# Substitutions in a nanobody against a Bacteroidota AAA family ATPase

The target, an AAA family ATPase from Bacteroidota, or possibly one domain of it: MKLVILFGPPAVGKMTVGQELEKITELKLFHNHMSLELVNQFFDFGTPPFERLDRIIRFAFFEEIAKSDLDGLIFTYVWDLNQQEDTDYIEEVAQLFMNQGASIFYVELKADLSERLQRNRDGHRLACKPSKRNVAASEASLLHFEANYRMNTLENEFGQKQILTIDNTTMEPLEVARLIKQWLNQQSRE

The starting nanobody (VHH): QVQLVESGGGLVQAGGSLRLSCAASGFSVEVWRMEWYRQAPGKEREGVAYLGRNGHGTRYADSVKGRFTISRDNAKNTVYLQMNSLKPEDTAVYYCNVARIRYDDLPYVYWGQGTQVTVSA

Predicted complex (target, then binder):
């Protein structure tokens, strides 16, 4: 059993890389929207009942997957590395899988800000007919995160944890997924 | 829909105190990160205080540390900035904000309209 924690800043391509990795491996991608859409039928996003129920549902999936015969799970996260609450959440998920004998793999994506801005615009265009107001607000938010939060690791920050860092500024999602697959196979042989 | 409304600004003499309020709607201040920023004339907007969700603590800019305290009242869905020992350098428009990532990996940041704080010598 493998848990692949795919992390990096907004618009770095975590979801698209995760989707390509799922296609070329036996790993399953956890779609973060599954619980949101279900719970939002009953409770508004950003309320305590929503957050509690969303967490219960997500962890019920993680528990069953960790006990199963599945090859593994791909989990994506925007990790503010200066915020203990984000680290506590990631460690809680990792521990749940480790308690079932899983191996934990950290994959960090990073890309130049100009490329992430372009990817952010492309995501809005693909999702629906973009409005200039929504794109401008989204770009301002991405710039705010870049200026105020740390979402990529410092040198040797992870110590002994199994981590792969990929700058994907000039890489297609499938190329990135192939590097991740190759790295995972190397770790399993050792 | 997320809305933030700041209040409590005004004119105060150096050494004085003010308490700013940020009334939130469309989400609970308990479950999302809350921040205070300020912008003095001709300067860039800067962060002054941060309140983590679920009791994960606070952080402050060095220029306000020990003088400002961020807090919340979950029953009123309101975040506060208690500002003590005010200096003329604290003169600015103060904004509250909430920053979050939706599950689609897109960042969202919501701002209030701001409240003016003026500290006279």
């Amino acid at each position: 059993m493998k848990l692949v924690i795919l992390f990096g800043p907004p618009a770095v391509g975590k979801m698209t890389v995760g989707q390509e990795l799922e296609k070329i491996t036996e790993l399953k991608l956890f779609h973060n929207h599954m619980s949101l859409e279900l719970v939002n039928q009953f409770f508004d996003f950003g309320t305590p009942p929503f957050e509690r129920l969303d967490r219960i549902i997500r962890f019920a999936f993680f528990e069953e997957i960790a006990k199963s015969d599945l090859d593994g799970l791909i989990f994506t996260y925007v990790w503010d590395l200066n915020q203990q609450e984000d680290t506590d959440y990631i460690e809680e998920v990792a521990q749940l899988f480790m308690n079932q004998g899983a191996s934990i793999f950290y994959v960090e994506l990073k890309a130049d800000l100009s490329e992430r801005l372009q990817r952010n615009r492309d995501g809005h265009r693909l999702a629906c007919k973009p409005s200039k107001r929504n794109v401008a607000a989204s770009e301002a938010s991405l710039l705010h995160f870049e200026a105020n939060y740390r979402m990529n690791t410092l040198e040797n920050e992870f110590g002994q944890k199994q981590i792969l860092t990929i700058d994907n500024t000039t890489m297609e999602p499938l190329e990135v997924a192939r590097l991740i697959k190759q790295w995972l196979n190397q770790q399993s042989r050792e | 829909q997320v809305q933030l409304v700041e209040s409590g600004g005004g004119l105060v003499q150096a050494g004085g105190s003010l308490r700013l309020s940020c009334a939130a709607s469309g989400f609970s201040v308990e479950v999302w990160r809350m921040e205070w920023y300020r912008q003095a004339p001709g300067k860039e907007r800067e962060g002054v205080a941060y309140l983590g969700r679920n009791g994960h603590g606070t952080r402050y800019a060095d220029s306000v540390k020990g003088r400002f305290t961020i807090s919340r009242d979950n029953a009123k869905n309101t975040v506060y900035l208690q500002m003590n020992s005010l200096k003329p350098e604290d003169t600015a428009v103060y904004y509250c904000n909430v920053a979050r990532i939706r599950y689609d990996d897109l960042p969202y940041v919501y701002w209030g309209q701001g409240t003016q704080v003026t500290v006279s010598a």

Residues are numbered sequentially along each chain, without an antibody scheme. All structures and outcomes here were predicted by a model and, though plausible, have not been checked by experiment.

The nanobody's CDR1 loop lay against target Phe45 to Pro48, while CDR2 reached target Gln83 and Glu85. CDR3 stretched from target Leu36 to the helix bearing target Ser141, His144 and Phe145, which the binder's framework also touched. This design was the first running best.

## Step 1. Asp105Gly and Tyr108Leu

Together, Asp105Gly and Tyr108Leu in CDR3 were predicted to improve binding, and both were carried forward. Binder Asp105 had formed a salt bridge with target Lys14, whereas glycine only grazed target Pro10. Binder position 108 stayed peripheral, and binder Tyr103 gained contact with target Phe50. Glycine's flexibility may have let the loop settle better, but neither substitution was tested alone.

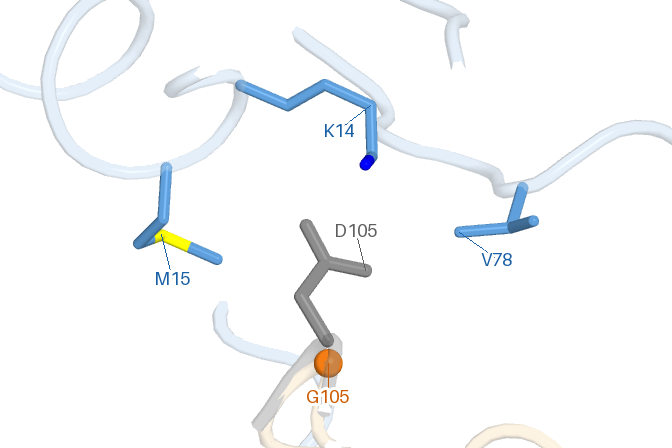
Asp105Gly with target Lys14, Met15 and Val78; close-ups show old side chains in gray, new ones in orange and target residues in blue. Throughout, dashed lines are the polar contacts of just the one model drawn; some don't hold up in repeat predictions, and the text doesn't count them.

## Step 2. Ser28Tyr and Tyr103Gln

The variant with Ser28Tyr and Tyr103Gln underperformed the running best in silico and was dropped. In CDR1, Tyr28 kept the backbone hydrogen bond to target Gly46 and added contact with target Thr47. In CDR3, Gln103 still hydrogen-bonded to target Asp54 but lost target Asn32, His33 and Phe50, suggesting that a polar tip could not replace the ring's packing.

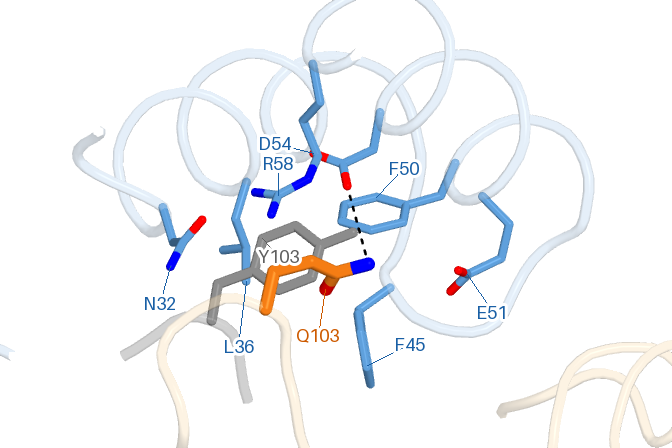
Tyr103Gln among target residues including Asn32, Leu36, Phe50 and Asp54.

## Step 3. Phe27Arg, Glu30Gly and Arg102Leu

Phe27Arg, Glu30Gly and Arg102Leu were predicted to destabilize the complex greatly and were discarded. Binder Leu102 found hydrophobic partners in target Leu36 and Phe45, but CDR1 loosened: its residue 27 left target Gly46, its Ser28 lost the backbone hydrogen bond, and its Trp32 left target Phe45. Those losses probably outweighed the gain.

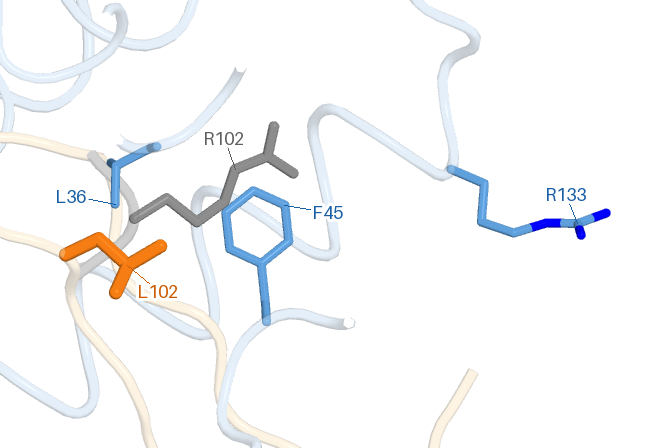
Arg102Leu with target Leu36, Phe45 and Arg133.

## Step 4. Val31Thr and Gly105Arg

Pairing Val31Thr in CDR1 with Gly105Arg in CDR3 was predicted to be strongly deleterious, so the running best stood. Binder Val31 had nestled against target Gly46, Thr47, Pro48 and Glu51. The variant could not be placed reliably on the target, so contacts cannot say whether threonine's polarity or arginine's bulk mattered.

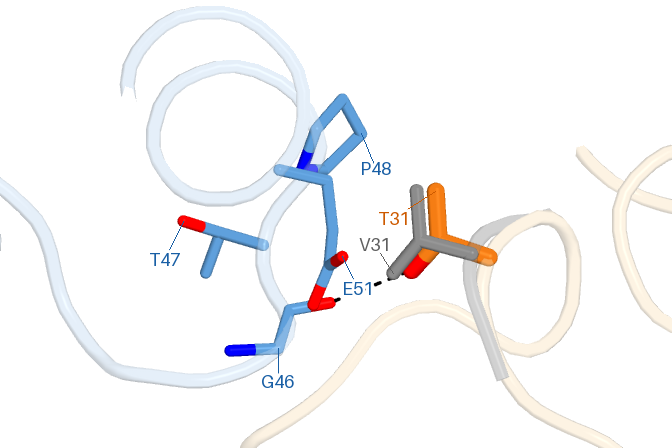
Val31Thr with target Gly46, Thr47, Pro48 and Glu51.

## Step 5. Tyr103Ile, Leu106Val and Pro107Leu

The CDR3 substitutions Tyr103Ile, Leu106Val and Pro107Leu were predicted to impair binding and were not kept. Binder Ile103 traded target His33, Phe50 and Asp54 for Arg58, Tyr77 and Tyr89. Binder Leu107 retained proline's partners, and Val106 made no lasting contact. Binder Glu35 and Ala99 both lost their packing against target Tyr149, so the cost may have been spread across the interface.

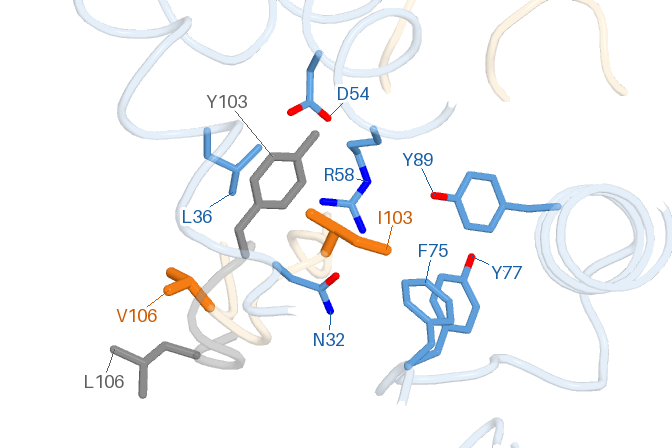
Tyr103Ile and Leu106Val with target residues including Asn32, Leu36, Arg58 and Tyr77.

## Step 6. Gly52Arg and Arg53Ala

With Gly52Arg and Arg53Ala in CDR2, the design underperformed by a wide margin in silico and was set aside. Binder Arg53 had formed salt bridges with target Glu51 and Glu85, while Arg52 reached only the latter. Net charge was unchanged, so the arginine's placement, or the lost backbone freedom of glycine, may have mattered.

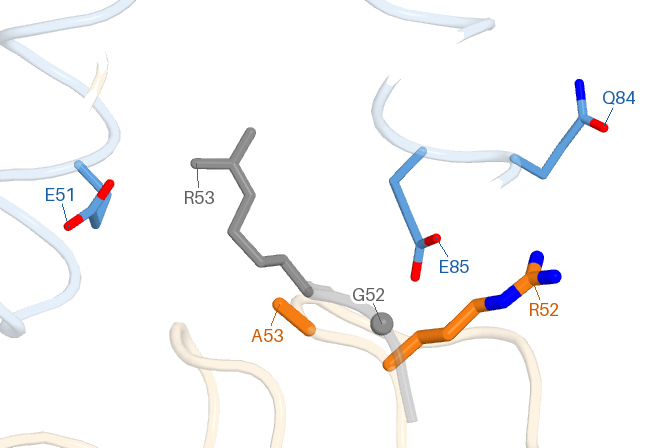
Arg53Ala and Gly52Arg with target Glu51, Gln84 and Glu85.

## Step 7. Arg53Tyr, Arg100Gln and Ile101Ser

Arg53Tyr, Arg100Gln and Ile101Ser were predicted to impair binding severely, and none was retained. Binder Tyr53 kept a backbone hydrogen bond to target Glu85 but could not form arginine's salt bridges. In CDR3, Gln100 and Ser101 kept their predecessors' partners, although serine offers little hydrophobic surface to target Val78 and Phe145. Removing positive charge near an acidic surface probably contributed.

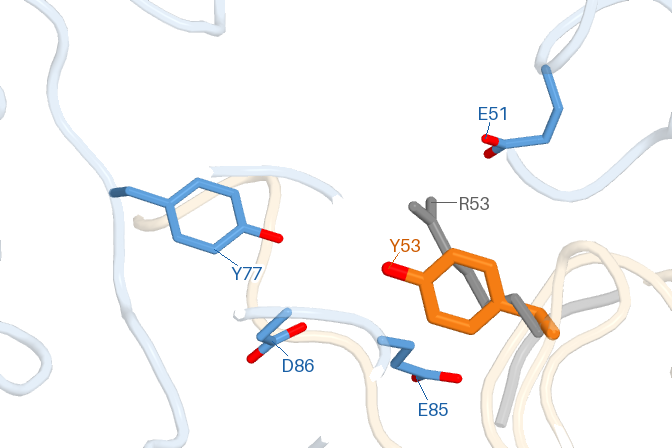
Arg53Tyr with target Glu51, Tyr77, Glu85 and Asp86.

## Step 8. Arg102Gly, Tyr103Phe and Leu106Glu

The variant with Arg102Gly, Tyr103Phe and Leu106Glu outperformed the running best in silico and replaced it. Lacking the hydroxyl, binder Phe103 gave up the hydrogen bond to target Asp54. It kept target Leu36 and Phe50, and exchanged target Asn32 and His33 for Glu37, Asn40 and Phe45. This partly aromatic patch plausibly suited a nonpolar ring.

Binder Gly102 and Glu106 had no stable partners but may have reshaped CDR3, so phenylalanine cannot take sole credit. The gain came even though binder Asp104 now sat near the similarly charged target Glu37.

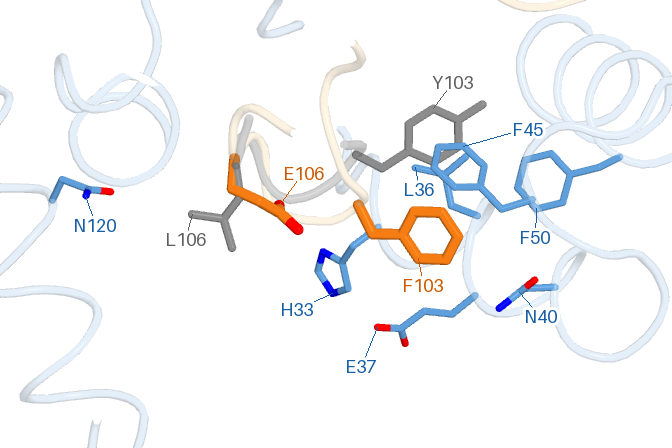
Tyr103Phe and Leu106Glu with target residues including Leu36, Glu37, Asn40, Phe45 and Phe50.

## Step 9. Arg53Tyr, Ile101Leu and Gly105Pro

Combining Arg53Tyr, Ile101Leu and Gly105Pro was predicted to be highly deleterious, leaving the running best unchanged. Binder residue 53 lost its backbone hydrogen bond to target Glu85, and binder Leu101 exchanged target Val78 for Tyr149. Despite new backbone hydrogen bonds from CDR3, its Phe103 left target Leu36, perhaps because rigid proline or the differently branched leucine redirected the loop.

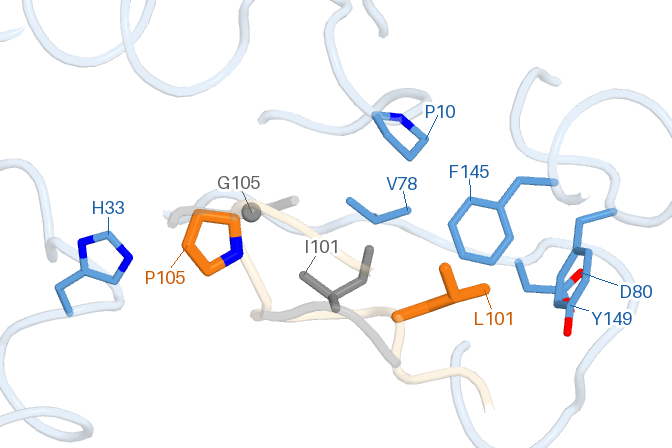
Ile101Leu and Gly105Pro with target residues including His33, Val78, Phe145 and Tyr149.

## Step 10. Ser28Thr, Gly102Arg and Leu108Tyr

Ser28Thr, with the reversions Gly102Arg and Leu108Tyr, was predicted to destabilize the complex markedly; all were dropped. Binder Thr28 preserved serine's contacts, Tyr108 remained marginal, and Arg102 gained target Leu36 and Phe45. Binder Phe103 reached toward target Arg58 and Tyr77, while packing against target Tyr149 was lost. Arginine may have competed with Phe103 for the same patch.

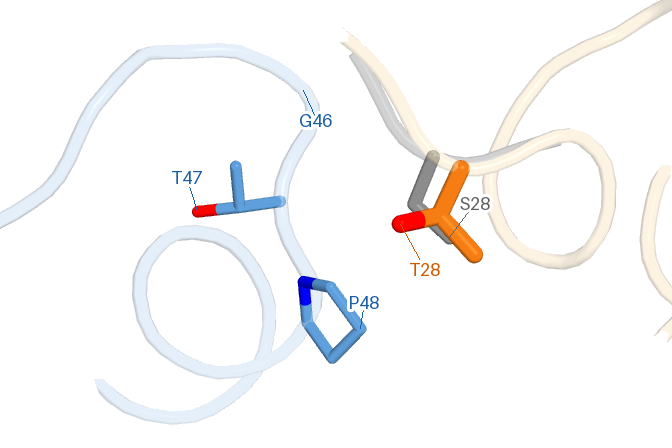
Ser28Thr with target Gly46, Thr47 and Pro48.

## Step 11. Ser28Asn, Ala99Ser and Val109Ala

A design carrying Ser28Asn, Ala99Ser and Val109Ala greatly underperformed in silico and was discarded. In CDR1, Asn28 lost the backbone hydrogen bond to target Gly46. In CDR3, Ser99 hydrogen-bonded to target Tyr149 instead of packing against it, and the smaller Ala109 no longer reached target Phe145. New polar contacts apparently did not repay these losses.

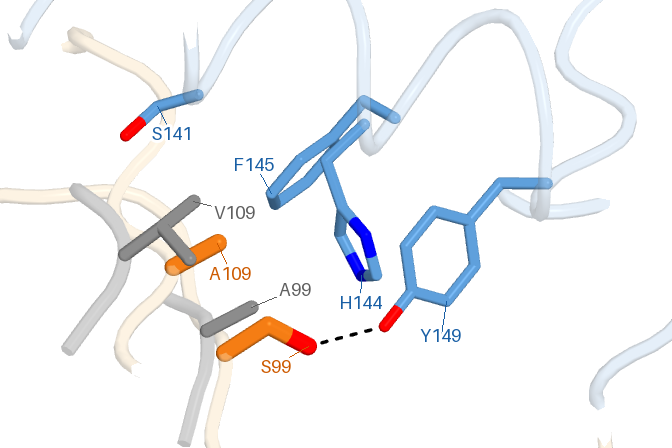
Val109Ala and Ala99Ser with target Ser141, His144, Phe145 and Tyr149.

## Step 12. Val31Tyr and Pro107Asn

Val31Tyr and Pro107Asn were predicted to impair binding sharply, and neither was kept. Binder Tyr31 lost target Gly46 and Thr47, binder Asn107 lost target Ser141 and Leu142, and the nanobody shifted on the target. Tyrosine may have been too large for valine's niche, or asparagine too polar for proline's.

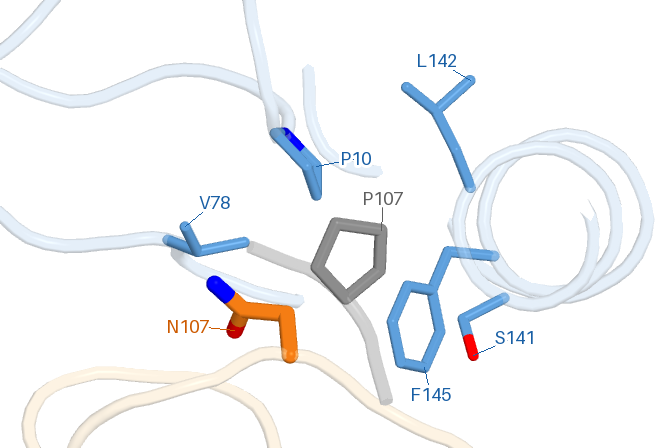
Pro107Asn with target Pro10, Val78, Ser141, Leu142 and Phe145.

## Step 13. Tyr50Trp, Arg100Gly and Phe103Tyr

As a set, Tyr50Trp, Arg100Gly and Phe103Tyr were predicted to be strongly deleterious, so the running best held. In CDR2, Trp50 found no steady partner. Binder Gly100 lost arginine's packing against target Phe45 and its salt bridge with target Glu51, a plausible source of the damage. Binder Tyr103 also exchanged target Glu37 and Asn40 for His33.

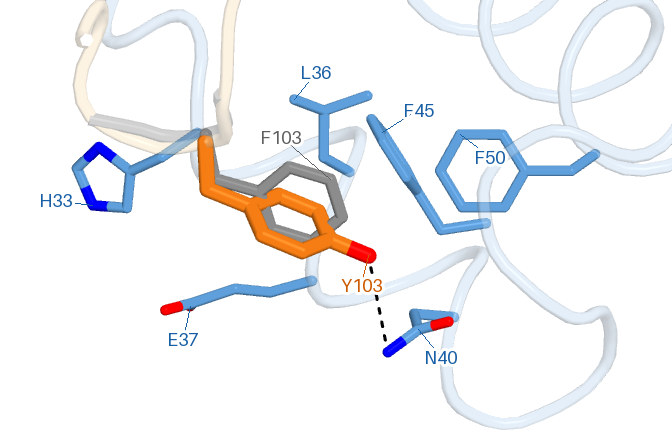
Phe103Tyr with target His33, Leu36, Glu37, Asn40, Phe45 and Phe50.

## Step 14. Gly52Ser, Arg100Ile and Pro107Val

Gly52Ser, Arg100Ile and Pro107Val were predicted to destabilize the complex and were not adopted. Binder Ser52 added a hydrogen bond to target Glu85, and binder Val107 kept proline's contacts. Binder Ile100 still touched target Phe45 but lacked the salt bridge, while binder Phe103 lost target Glu37 and Asn40. Retained packing at position 100 may partly explain the milder penalty than in step 13.

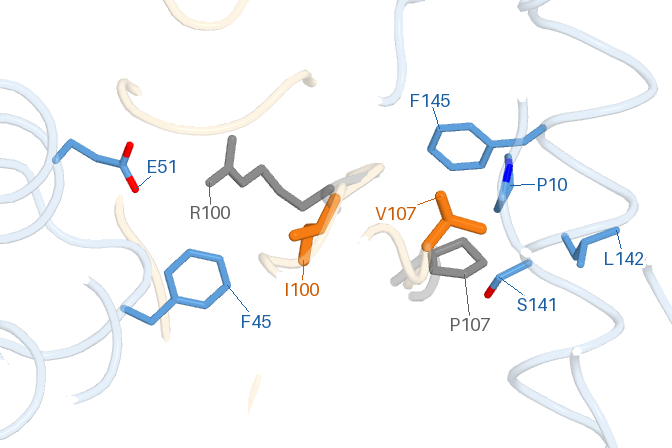
Pro107Val and Arg100Ile with target residues including Pro10, Phe45, Glu51 and Phe145.

## Step 15. Phe27Glu and Phe103Asp

With Phe27Glu and Phe103Asp, the design underperformed heavily in silico and was dropped. Of the ring's former partners, binder Asp103 kept only target Leu36. In CDR1, Glu27 left target Gly46, and Ser28 lost its backbone-to-backbone hydrogen bond there. Carboxylates are costly to bury and probably suited these nonpolar surfaces, with their acidic neighbors, poorly.

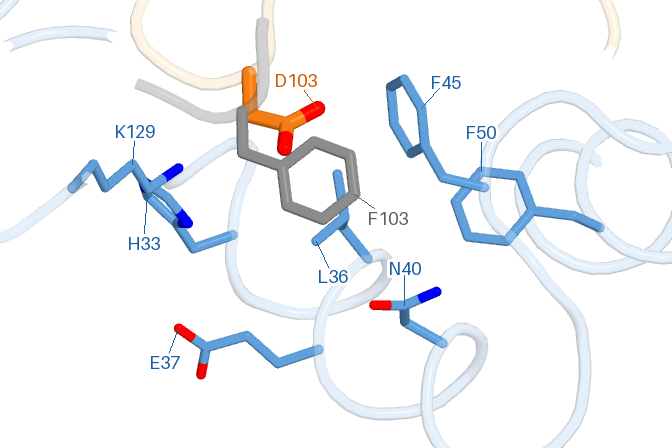
Phe103Asp with target residues including Leu36, Glu37, Phe45 and Phe50.

## The overall best design

The design from step 8 was the overall best and far outperformed the start in silico. It carried Arg102Gly, Tyr103Phe, Asp105Gly, Leu106Glu and Tyr108Leu, all in CDR3.

Its sequence: QVQLVESGGGLVQAGGSLRLSCAASGFSVEVWRMEWYRQAPGKEREGVAYLGRNGHGTRYADSVKGRFTISRDNAKNTVYLQMNSLKPEDTAVYYCNVARIGFDGEPLVYWGQGTQVTVSA

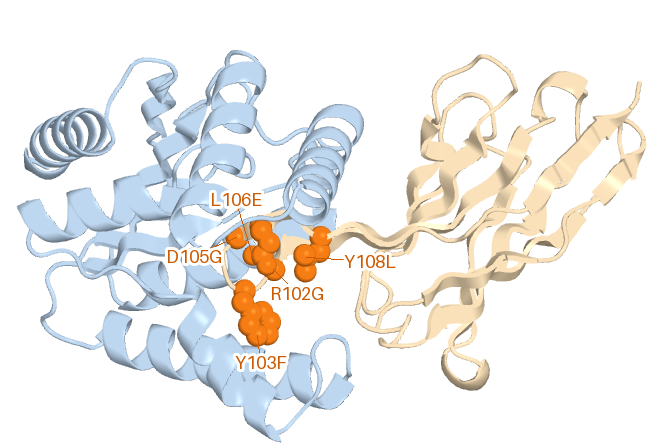
The final complex, with the target in pale blue, the binder in pale orange and side chains that differ from the start as orange spheres.

## What this target wants from a binder

Because substitutions always came in groups, preferences at single positions are inferences. The predictions favored nonpolar packing from CDR3: binder Phe103 against target Leu36, Phe45 and Phe50, and binder Ala99, Ile101, Pro107 and Val109 around target Phe145. They also favored a loop with glycine at 102 and 105, where side-chain contacts seemed dispensable.

In CDR1, the favored arrangement set Phe27, a compact Val31 and the backbone of Ser28 against the target loop around Gly46. Arginines at binder 53 and 100 appeared to suit target Glu85 and Glu51. Binder Trp32, Arg33, Glu35, Tyr37 and Trp111 also made contacts but were never varied.

The predictions disfavored designs that put charges in place of the binder's interface phenylalanines, made its hydrophobic contacts polar, or removed Arg53 or Arg100. They also argued against gaining a local contact at the expense of the hold on target Gly46 or Tyr149.